# Side-chain swaps in a minibinder against POB1

The target was the BTB/POZ domain-containing protein POB1 from Acorus, possibly just one of its domains.

Target sequence: MRAYKSKPVKVIDIQLPKPYCIVYFALENEECASLFPEGSIYSELFYLGGNAFYFRVDCKNFMEAFPHYCNIYLCLELEDAFDPIGVECDYAMRGRAEGRFVKERRVIIPFCSSSGGRIGSHGLYGFEWSSFIEENSTYFVDGMLQLKVELTLNTLQL

Starting binder sequence: NDYQLALLPFMTLSQIEEFAKSVPPNESHILLNIVPFLADMANDLKEEIAKSKDEKKRKELEEYLKEVEGVLFDAGTLFVAAARKEEAEFLQ

Predicted starting complex, target first:
């Protein structure tokens, strides 16, 4: 016979979902072409968990000896001081041959500020300009560069 | 990997160079984040050099800028190679 009794408990299960969104972003071929040799286009702001995000697309060559690239960044609209946040980012681009979103990548983006610098943007894709903007570029479907980006907001833990 | 990117602001230049060399060729997006970080570092140094009035400090900054630009060139070369490999696979 058991020498003791266990006391019953009542469990209240409270689940708080992480903030999550799916963002579709598109640029026309002509909009992209206007960026060469050194220009930028910004998306409108979108919000997740009280944080404002945007995309930046630019053209640059980083150094004179390098070819120009079309670079796509996910950016956090920054204040002077902000709490670090981690963003899980699953993203893909629409492929011309496939007709669907392909080239899937998943990253964890640490947005933070410190005395050593700030991480307020994260590069998603970089396309060499010569192949990116050519007449029959596979990066454009129906004249559009198209991204699907799934974001999940987490508290950054270092 | 993604956790190492969070450490970029705390890394020495030598650590950044080793990090860039350690990036697998199928993860060009990591290099796409290292390269602009180094470019920003170089630009910040150029601005500091331009307003420096102490010749000794200015020369020390210029020497460091040369080192940063060397690492930036190496990381950029790795990025271009990785990006071209990925593009070839995408176009197939």
């Amino acid at each position: 016979m058991r020498a003791y009794k266990s006391k019953p408990v009542k469990v209240i299960d409270i689940q708080l979902p992480k903030p999550y969104c799916i963002v579709y972003f598109a640029l026309e071929n002509e909009e992209c072409a206007s960026l060469f040799p050194e220009g930028s286009i910004y998306s409108e702001l979108f919000y997740l968990g009280g944080n404002a995000f945007y995309f930046r697309v630019d053209c640059k060559n980083f150094m004179e000896a390098f070819p120009h690239y079309c670079n796509i960044y996910l950016c956090l609209e920054l204040e002077d001081a902000f709490d670090p946040i981690g963003v899980e980012c699953d993203y893909a681009m629409r492929g011309r041959a496939e007709g669907r979103f392909v080239k899937e990548r998943r990253v964890i983006i640490p947005f933070c500020s410190s005395s050593g610098g700030r991480i307020g943007s994260h590069g998603l894709y970089g396309f060499e300009w010569s192949s990116f903007i050519e007449e029959n570029s596979t990066y454009f479907v129906d004249g559009m560069l198209q991204l699907k980006v799934e974001l999940t907001l987490n508290t950054l833990q270092l | 990997n993604d956790y190492q990117l969070a450490l970029l602001p705390f890394m020495t230049l030598s650590q950044i160079e080793e990090f860039a060399k350690s990036v697998p060729p199928n993860e060009s997006h990591i290099l796409l984040n290292i390269v602009p970080f180094l470019a920003d570092m170089a630009n910040d140094l150029k601005e500091e050099i331009a307003k420096s009035k102490d010749e000794k400090k200015r020369k020390e900054l210029e020497e460091y800028l040369k080192e940063v630009e060397g690492v930036l060139f190496d990381a950029g070369t790795l990025f271009v190679a990785a990006a071209r490999k990925e593009e070839a696979e995408f176009l197939q």

All structures here were computed rather than measured, so every effect on binding is a prediction.

## Candidate 1: F73W

Phe73, in the binder's fourth helix, lay against Met63 and Phe66 in a target loop. Introducing F73W was predicted to leave binding about where it was, so the starting design remained the baseline.

The tryptophan kept those partners and reached the target's Ala65, while the binder's Phe90 picked up target Gly95. The loop apparently had room for a larger ring but offered little reward for it.

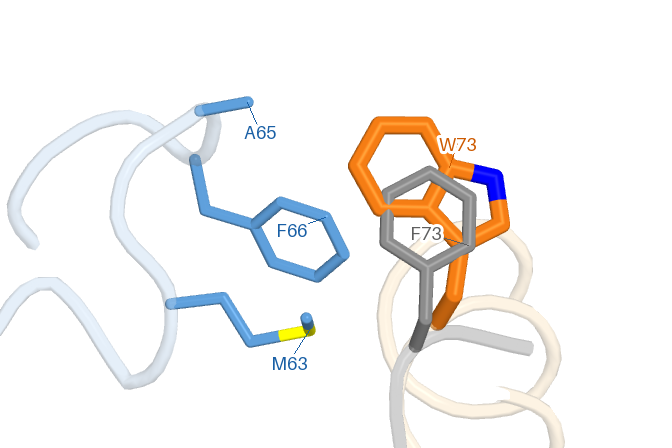
F73W beside Met63, Ala65 and Phe66, with the old side chain in gray, the new one in orange and target residues in blue. Dashes in these pictures mark polar contacts in a single prediction; the text follows the consensus of the predictions, so the two can differ.

## Candidate 2: R84Y

The binder's Arg84, further along helix 4, formed a salt bridge with Glu128 on a target strand. The computed call for R84Y was that binding went down, and the swap was dropped.

Tyr84 found no stable partner. Because this swap came alone, the loss can be assigned to this position, most likely because a neutral ring could not replace the attraction between opposite charges.

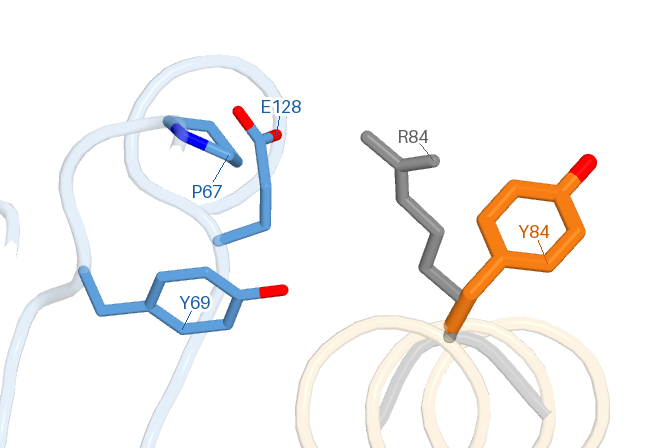
R84Y with the target's Pro67, Tyr69 and Glu128.

## Candidate 3: L72F and T77R

In binder helix 4, Leu72 rested on the target's Met63, and Thr77 only grazed its Phe66. In the L72F/T77R variant, the modelled hold on the target was about as strong as in the baseline, which stayed in place.

Phe72 added target Phe62 to its Met63 contact, and Arg77 lay against Phe66. Touching more of this loop was evidently not enough, although opposing effects of the two swaps could have cancelled.

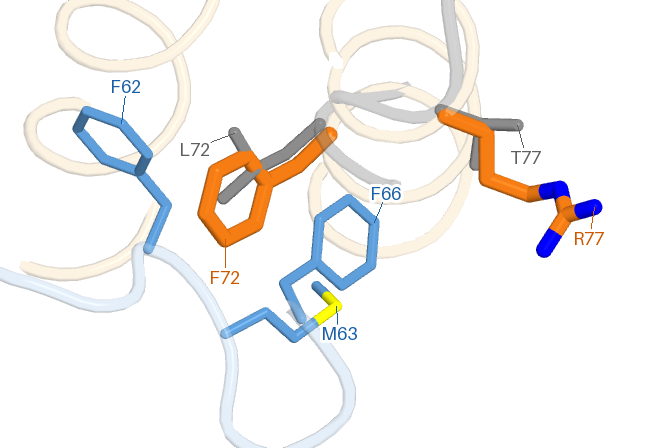
L72F and T77R near the target's Phe62, Met63 and Phe66.

## Candidate 4: P9T and S28K

Pro9, in binder helix 1, sat against the target's Gly116, Gly117 and Ile119. Ser28, in helix 3, hydrogen-bonded to target Arg105. According to the prediction, P9T with S28K made the binder worse at holding the target, and neither was kept.

Thr9 retained only Ile119, and Lys28 put a positive charge next to the positive Arg105. The binder's Asp2 and Leu32 also lost touch with target Val107 and Asn71, respectively. Poorer packing and charge repulsion were both plausible causes, and the pair could not separate them.

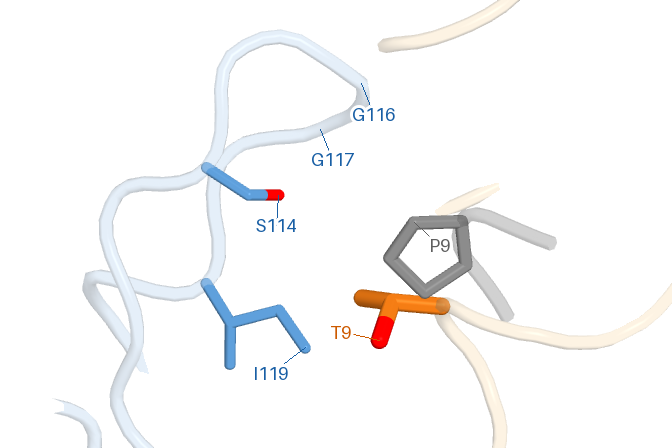
P9T with the target's Ser114, Gly116, Gly117 and Ile119.

## Candidate 5: F10V and F90I

The binder's Phe10, in helix 1, brushed target Ser114. Its Phe90, at the end of helix 4, nestled against target Val102, Lys103 and Tyr139. Comparing F10V/F90I with the baseline gave a tie in predicted binding, so nothing changed.

Val10 stayed marginal, Ile90 kept only Lys103, and the hydrogen bond from binder Ser28 to target Arg105 disappeared. That these losses cost so little suggests that neither this bond nor the ring at position 90 was essential.

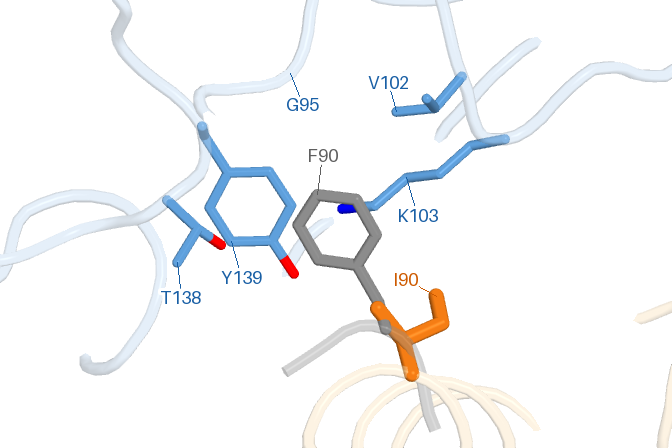
F90I among the target's Val102, Lys103, Thr138 and Tyr139.

## Candidate 6: N33Y and V80F

Asn33, in binder helix 3, leaned on the target's His122 and hydrogen-bonded to the backbone of its Gly123. Val80, in helix 4, touched target Pro67 and Tyr69. Introducing N33Y and V80F was predicted to lower binding sharply, and the baseline stood.

The complex could not be modelled reliably, so there were no new contacts to interpret. A tyrosine may have been too bulky where a small amide met the target's backbone, but the phenylalanine could also have contributed.

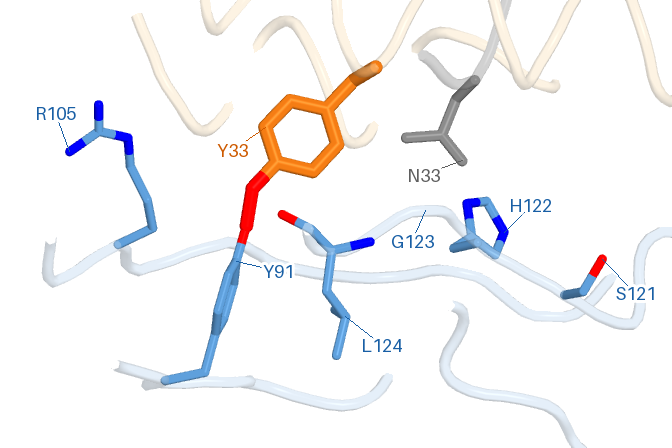
N33Y with the target's Arg105, His122, Gly123 and Leu124.

## Candidate 7: D2E and K85Q

Asp2, at the start of binder helix 1, touched target Val107 and hydrogen-bonded to the backbone of Ile108. Lys85, in helix 4, had no lasting contact with the target. The computed call for D2E with K85Q was that binding stayed roughly flat, and both were set aside.

The longer Glu2 kept Val107 but lost the hydrogen bond, and Gln85 remained unengaged. A bond at the end of a helix, where water competes readily, may have been worth little.

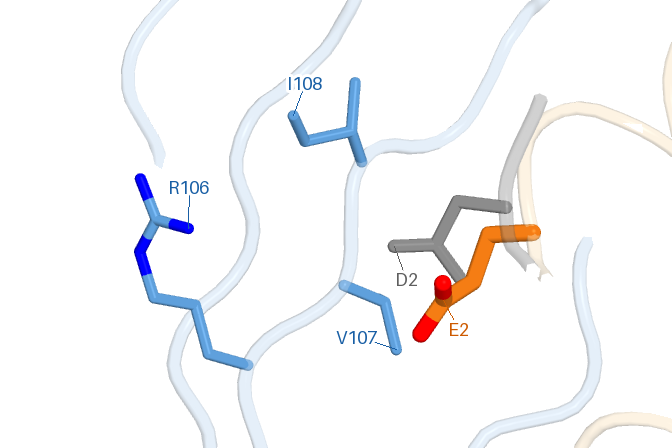
D2E beside the target's Arg106, Val107 and Ile108.

## Candidate 8: G76Y and E86M

In binder helix 4, Gly76 scarcely reached target Phe66, while Glu86 formed a salt bridge with target Arg105. In the G76Y/E86M variant, the predicted grip was about as strong as in the baseline, which was retained.

Tyr76 settled against the target's Phe62, Met63 and Phe66 and hydrogen-bonded to the backbone of Phe62 and Pro67. Meanwhile, Met86 hardly met Arg105, and the binder's Ser28 and His29 lost that arginine too. A gain at the loop may have been offset by losses around Arg105, though neither swap was tested alone.

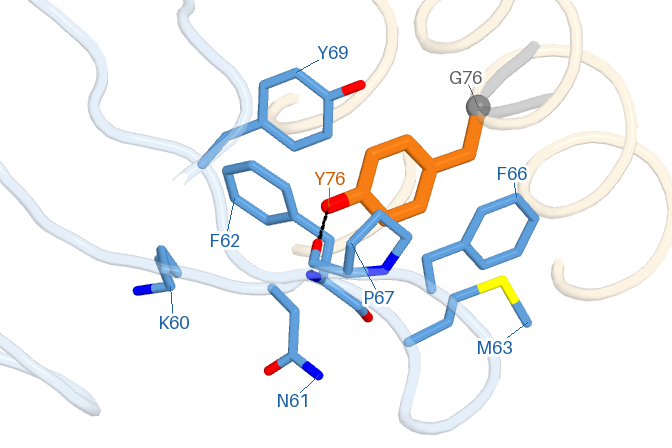
G76Y with the target's Phe62, Met63, Phe66 and Pro67.

## Candidate 9: F79W and V80F

Phe79 and Val80, neighbours in binder helix 4, both rested on the target's Tyr69, and Val80 also met Pro67. According to the prediction, F79W with V80F left the binder worse at holding the target, so the pair was discarded.

Trp79 added target Phe62 and Gly126, and Phe80 added Phe66. These extra contacts did not explain the decline, though crowding around Tyr69 was a possibility. Both candidates containing V80F had fared poorly, which cast suspicion on that swap without isolating it.

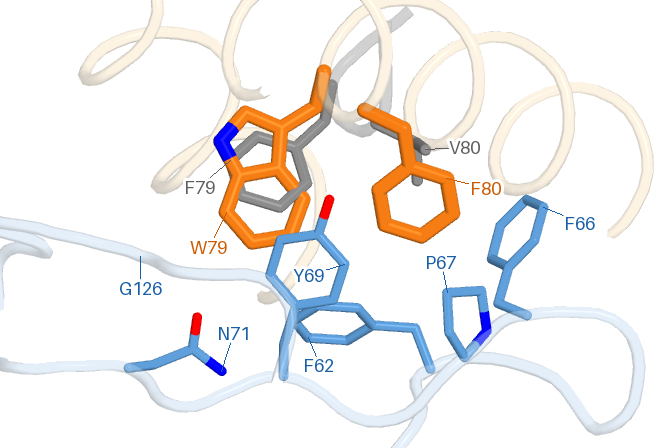
F79W and V80F near the target's Phe62, Phe66, Tyr69 and Gly126.

## Candidate 10: Y3L and G76L

The binder's Tyr3, in helix 1, had no consistent partner, and Gly76 offered no side chain to the nearby target Phe66. Comparing Y3L/G76L with the baseline, the predicted advantage in binding went to the variant, which became the new baseline.

Leu76 fitted against the target's Phe62, Met63 and Phe66, and binder Val80 shifted from Pro67 to Phe66. Leu3 only skimmed target Ile108. Burying a nonpolar side chain against the greasy loop was the likelier source of the gain, and leucine also suits a helix better than glycine. Still, the credit belonged to the pair.

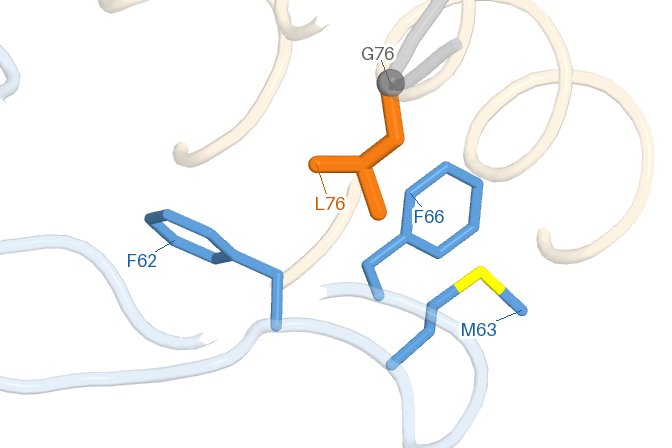
G76L against the target's Phe62, Met63 and Phe66.

## Candidate 11: A39H and A83N

Ala39, in binder helix 3, made only glancing contact with target Phe62, as did Ala83, in helix 4, with target Tyr69 and Gly126. Introducing A39H and A83N was predicted to raise binding, and both swaps joined the baseline.

His39 lay against Phe62, and Asn83 hydrogen-bonded to the backbone of Gly126. Each seemed to fill a gap with suitable chemistry, a ring beside a ring and an amide beside an accessible backbone. Their separate contributions remained unknown.

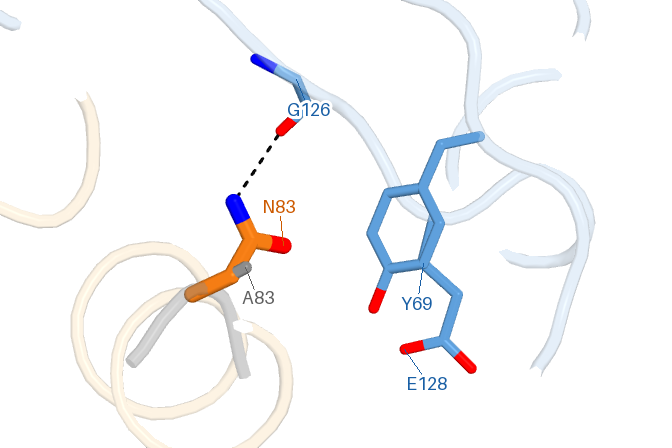
A83N with the target's Tyr69, Gly126 and Glu128.

## Candidate 12: H39Y and E87S

The binder's His39 rested on target Phe62. Glu87, in helix 4, hydrogen-bonded to target Ser131 and touched Tyr139, but sat near the similarly charged Glu128. The computed call for H39Y with E87S was essentially flat binding, so the baseline kept His39 and Glu87.

Tyr39 held Phe62 and added target Lys60, while Ser87 retained only a faint contact with Tyr139. Removing the glutamate probably relieved some repulsion at the price of its useful contacts.

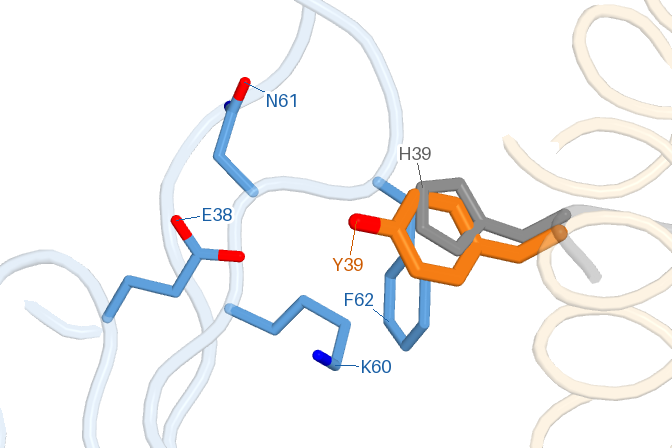
H39Y beside the target's Lys60, Asn61 and Phe62.

## Candidate 13: P36S

Pro36, within binder helix 3, pressed against the target's Phe62 and Tyr73. In the P36S variant, the modelled hold on the target was stronger than in the baseline, and the swap was carried forward.

Ser36 stayed against Tyr73 and gained a hydrogen bond to it. Binder Leu32 now reached Phe62, and binder Phe10 met target Gly116. This lone swap earned the credit, probably through its new hydroxyl group. Removing a proline, which cannot donate a backbone hydrogen bond, may also have let the helix settle.

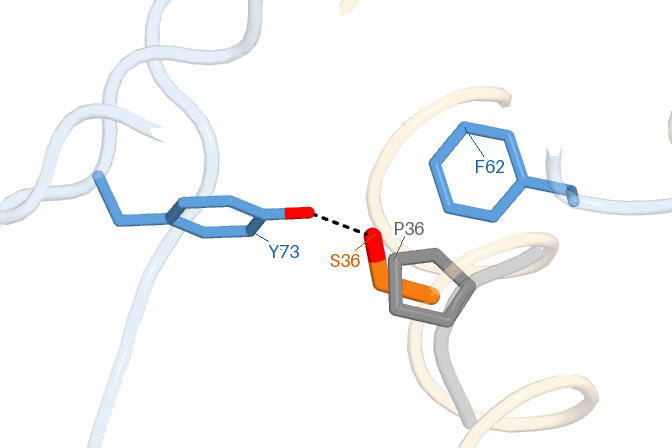
P36S with the target's Phe62 and Tyr73.

## Candidate 14: L76R and F90W

The binder's Leu76 lay against target Phe62, Met63 and Phe66, and its Phe90 against Val102, Lys103 and Tyr139. According to the prediction, L76R with F90W made the binder worse at holding the target, and neither swap survived.

Arg76 hydrogen-bonded to the backbone of target Asn61 and Pro67 and touched Phe62, Phe66 and Tyr69, but left Met63. Trp90 kept only Lys103. Ile90 had lost the same partners without evident harm, so the cost of burying a charge among aromatic rings seemed the better explanation, although the bulk of tryptophan could not be excluded.

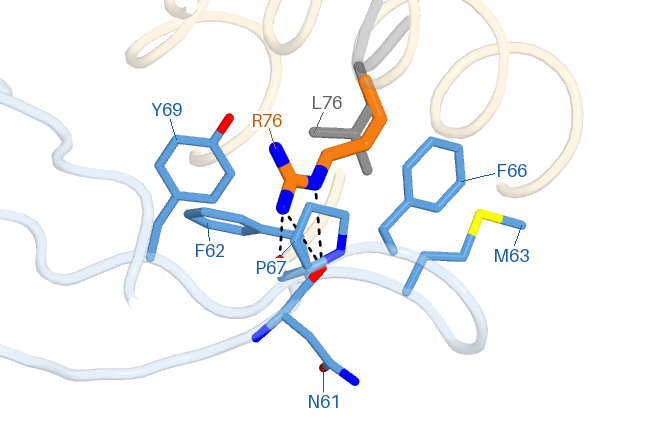
L76R among the target's Asn61, Phe62, Phe66, Pro67 and Tyr69.

## Candidate 15: A6K and L76V

Ala6, in binder helix 1, sat on target Pro110, while Leu76 spanned the loop's Phe62, Met63 and Phe66. Comparing A6K/L76V with the baseline gave a draw in predicted binding, and the baseline was unchanged.

Lys6 still touched Pro110. The shorter Val76 reached only Phe66, which binder Thr77 also picked up as Val80 let it go. Unless the lysine compensated, a smaller nonpolar side chain was sufficient at position 76, and leucine's full reach was not required.

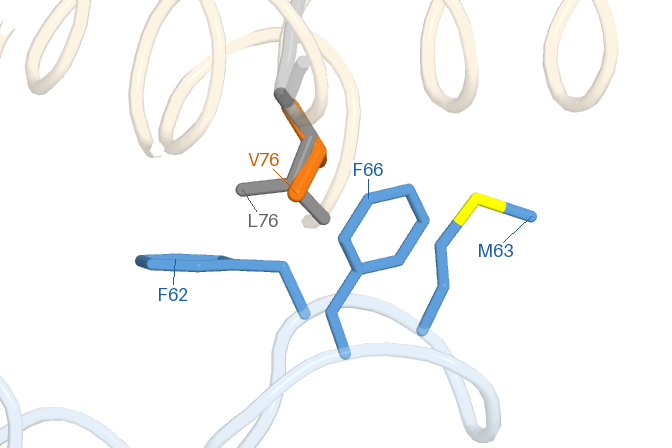
L76V near the target's Phe62, Met63 and Phe66.

## Candidate 16: T77I

Thr77, in binder helix 4, lay just at the edge of target Phe66. Introducing T77I was predicted to leave binding much the same, so the threonine stayed.

Ile77 made fuller contact with Phe66, as Arg77 had in candidate 3, again without a clear benefit. This position probably sat on the rim of the interface, where side-chain identity mattered little.

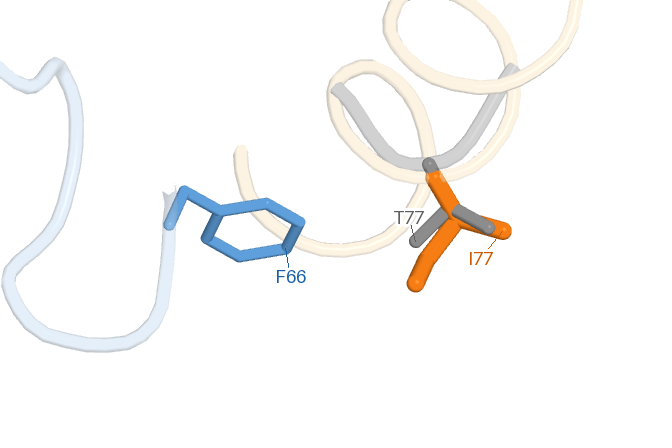
T77I beside the target's Phe66.

## The final design

The best design was candidate 13, which carried Y3L, P36S, A39H, G76L and A83N. It was predicted to bind far better than the starting design, and its interface was modelled with confidence.

Final binder sequence: NDLQLALLPFMTLSQIEEFAKSVPPNESHILLNIVSFLHDMANDLKEEIAKSKDEKKRKELEEYLKEVEGVLFDALTLFVAANRKEEAEFLQ

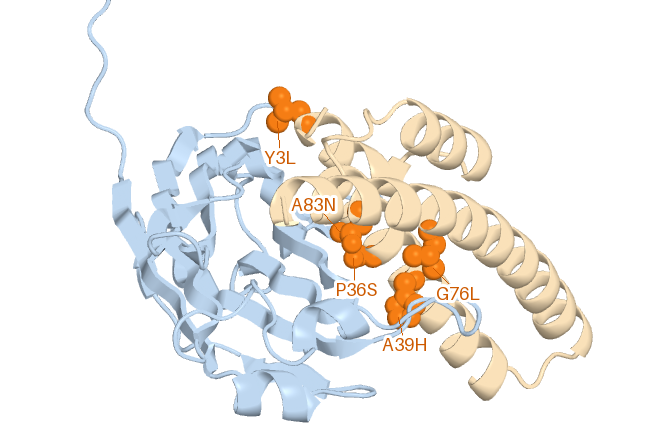
The final complex, with the target in pale blue, the binder in pale orange and the side chains that differ from the start as orange spheres.

## What this target wants from a binder

The predictions favored nonpolar cover for the target's Phe62, Met63 and Phe66, supplied by binder Leu32, Val35, Leu72, Phe73 and Leu76, with a ring at position 39. Position 76 did well with leucine and tolerated valine. Phe79 and Val80 covered target Tyr69, and Pro9 rested on target Gly117 and Ile119.

Around this packing, the models favored well-placed polar groups. The clearest cases were the binder's Ser36, hydrogen-bonded to target Tyr73, and Arg84, paired with target Glu128. Binder Asn33 and Asn83 met the target's backbone at Gly123 and Gly126, and Glu86 paired with target Arg105, though none was tested alone.

The predictions argued against trading the binder's Arg84 for tyrosine. More tentatively, since these swaps came in pairs, they disfavored large rings at binder positions 33 and 80, tryptophan at 79 or 90, threonine at 9, a buried charge at 76, and a positive charge at 28 beside target Arg105. Larger side chains at 72, 73 and 77 added contacts without improving predicted binding.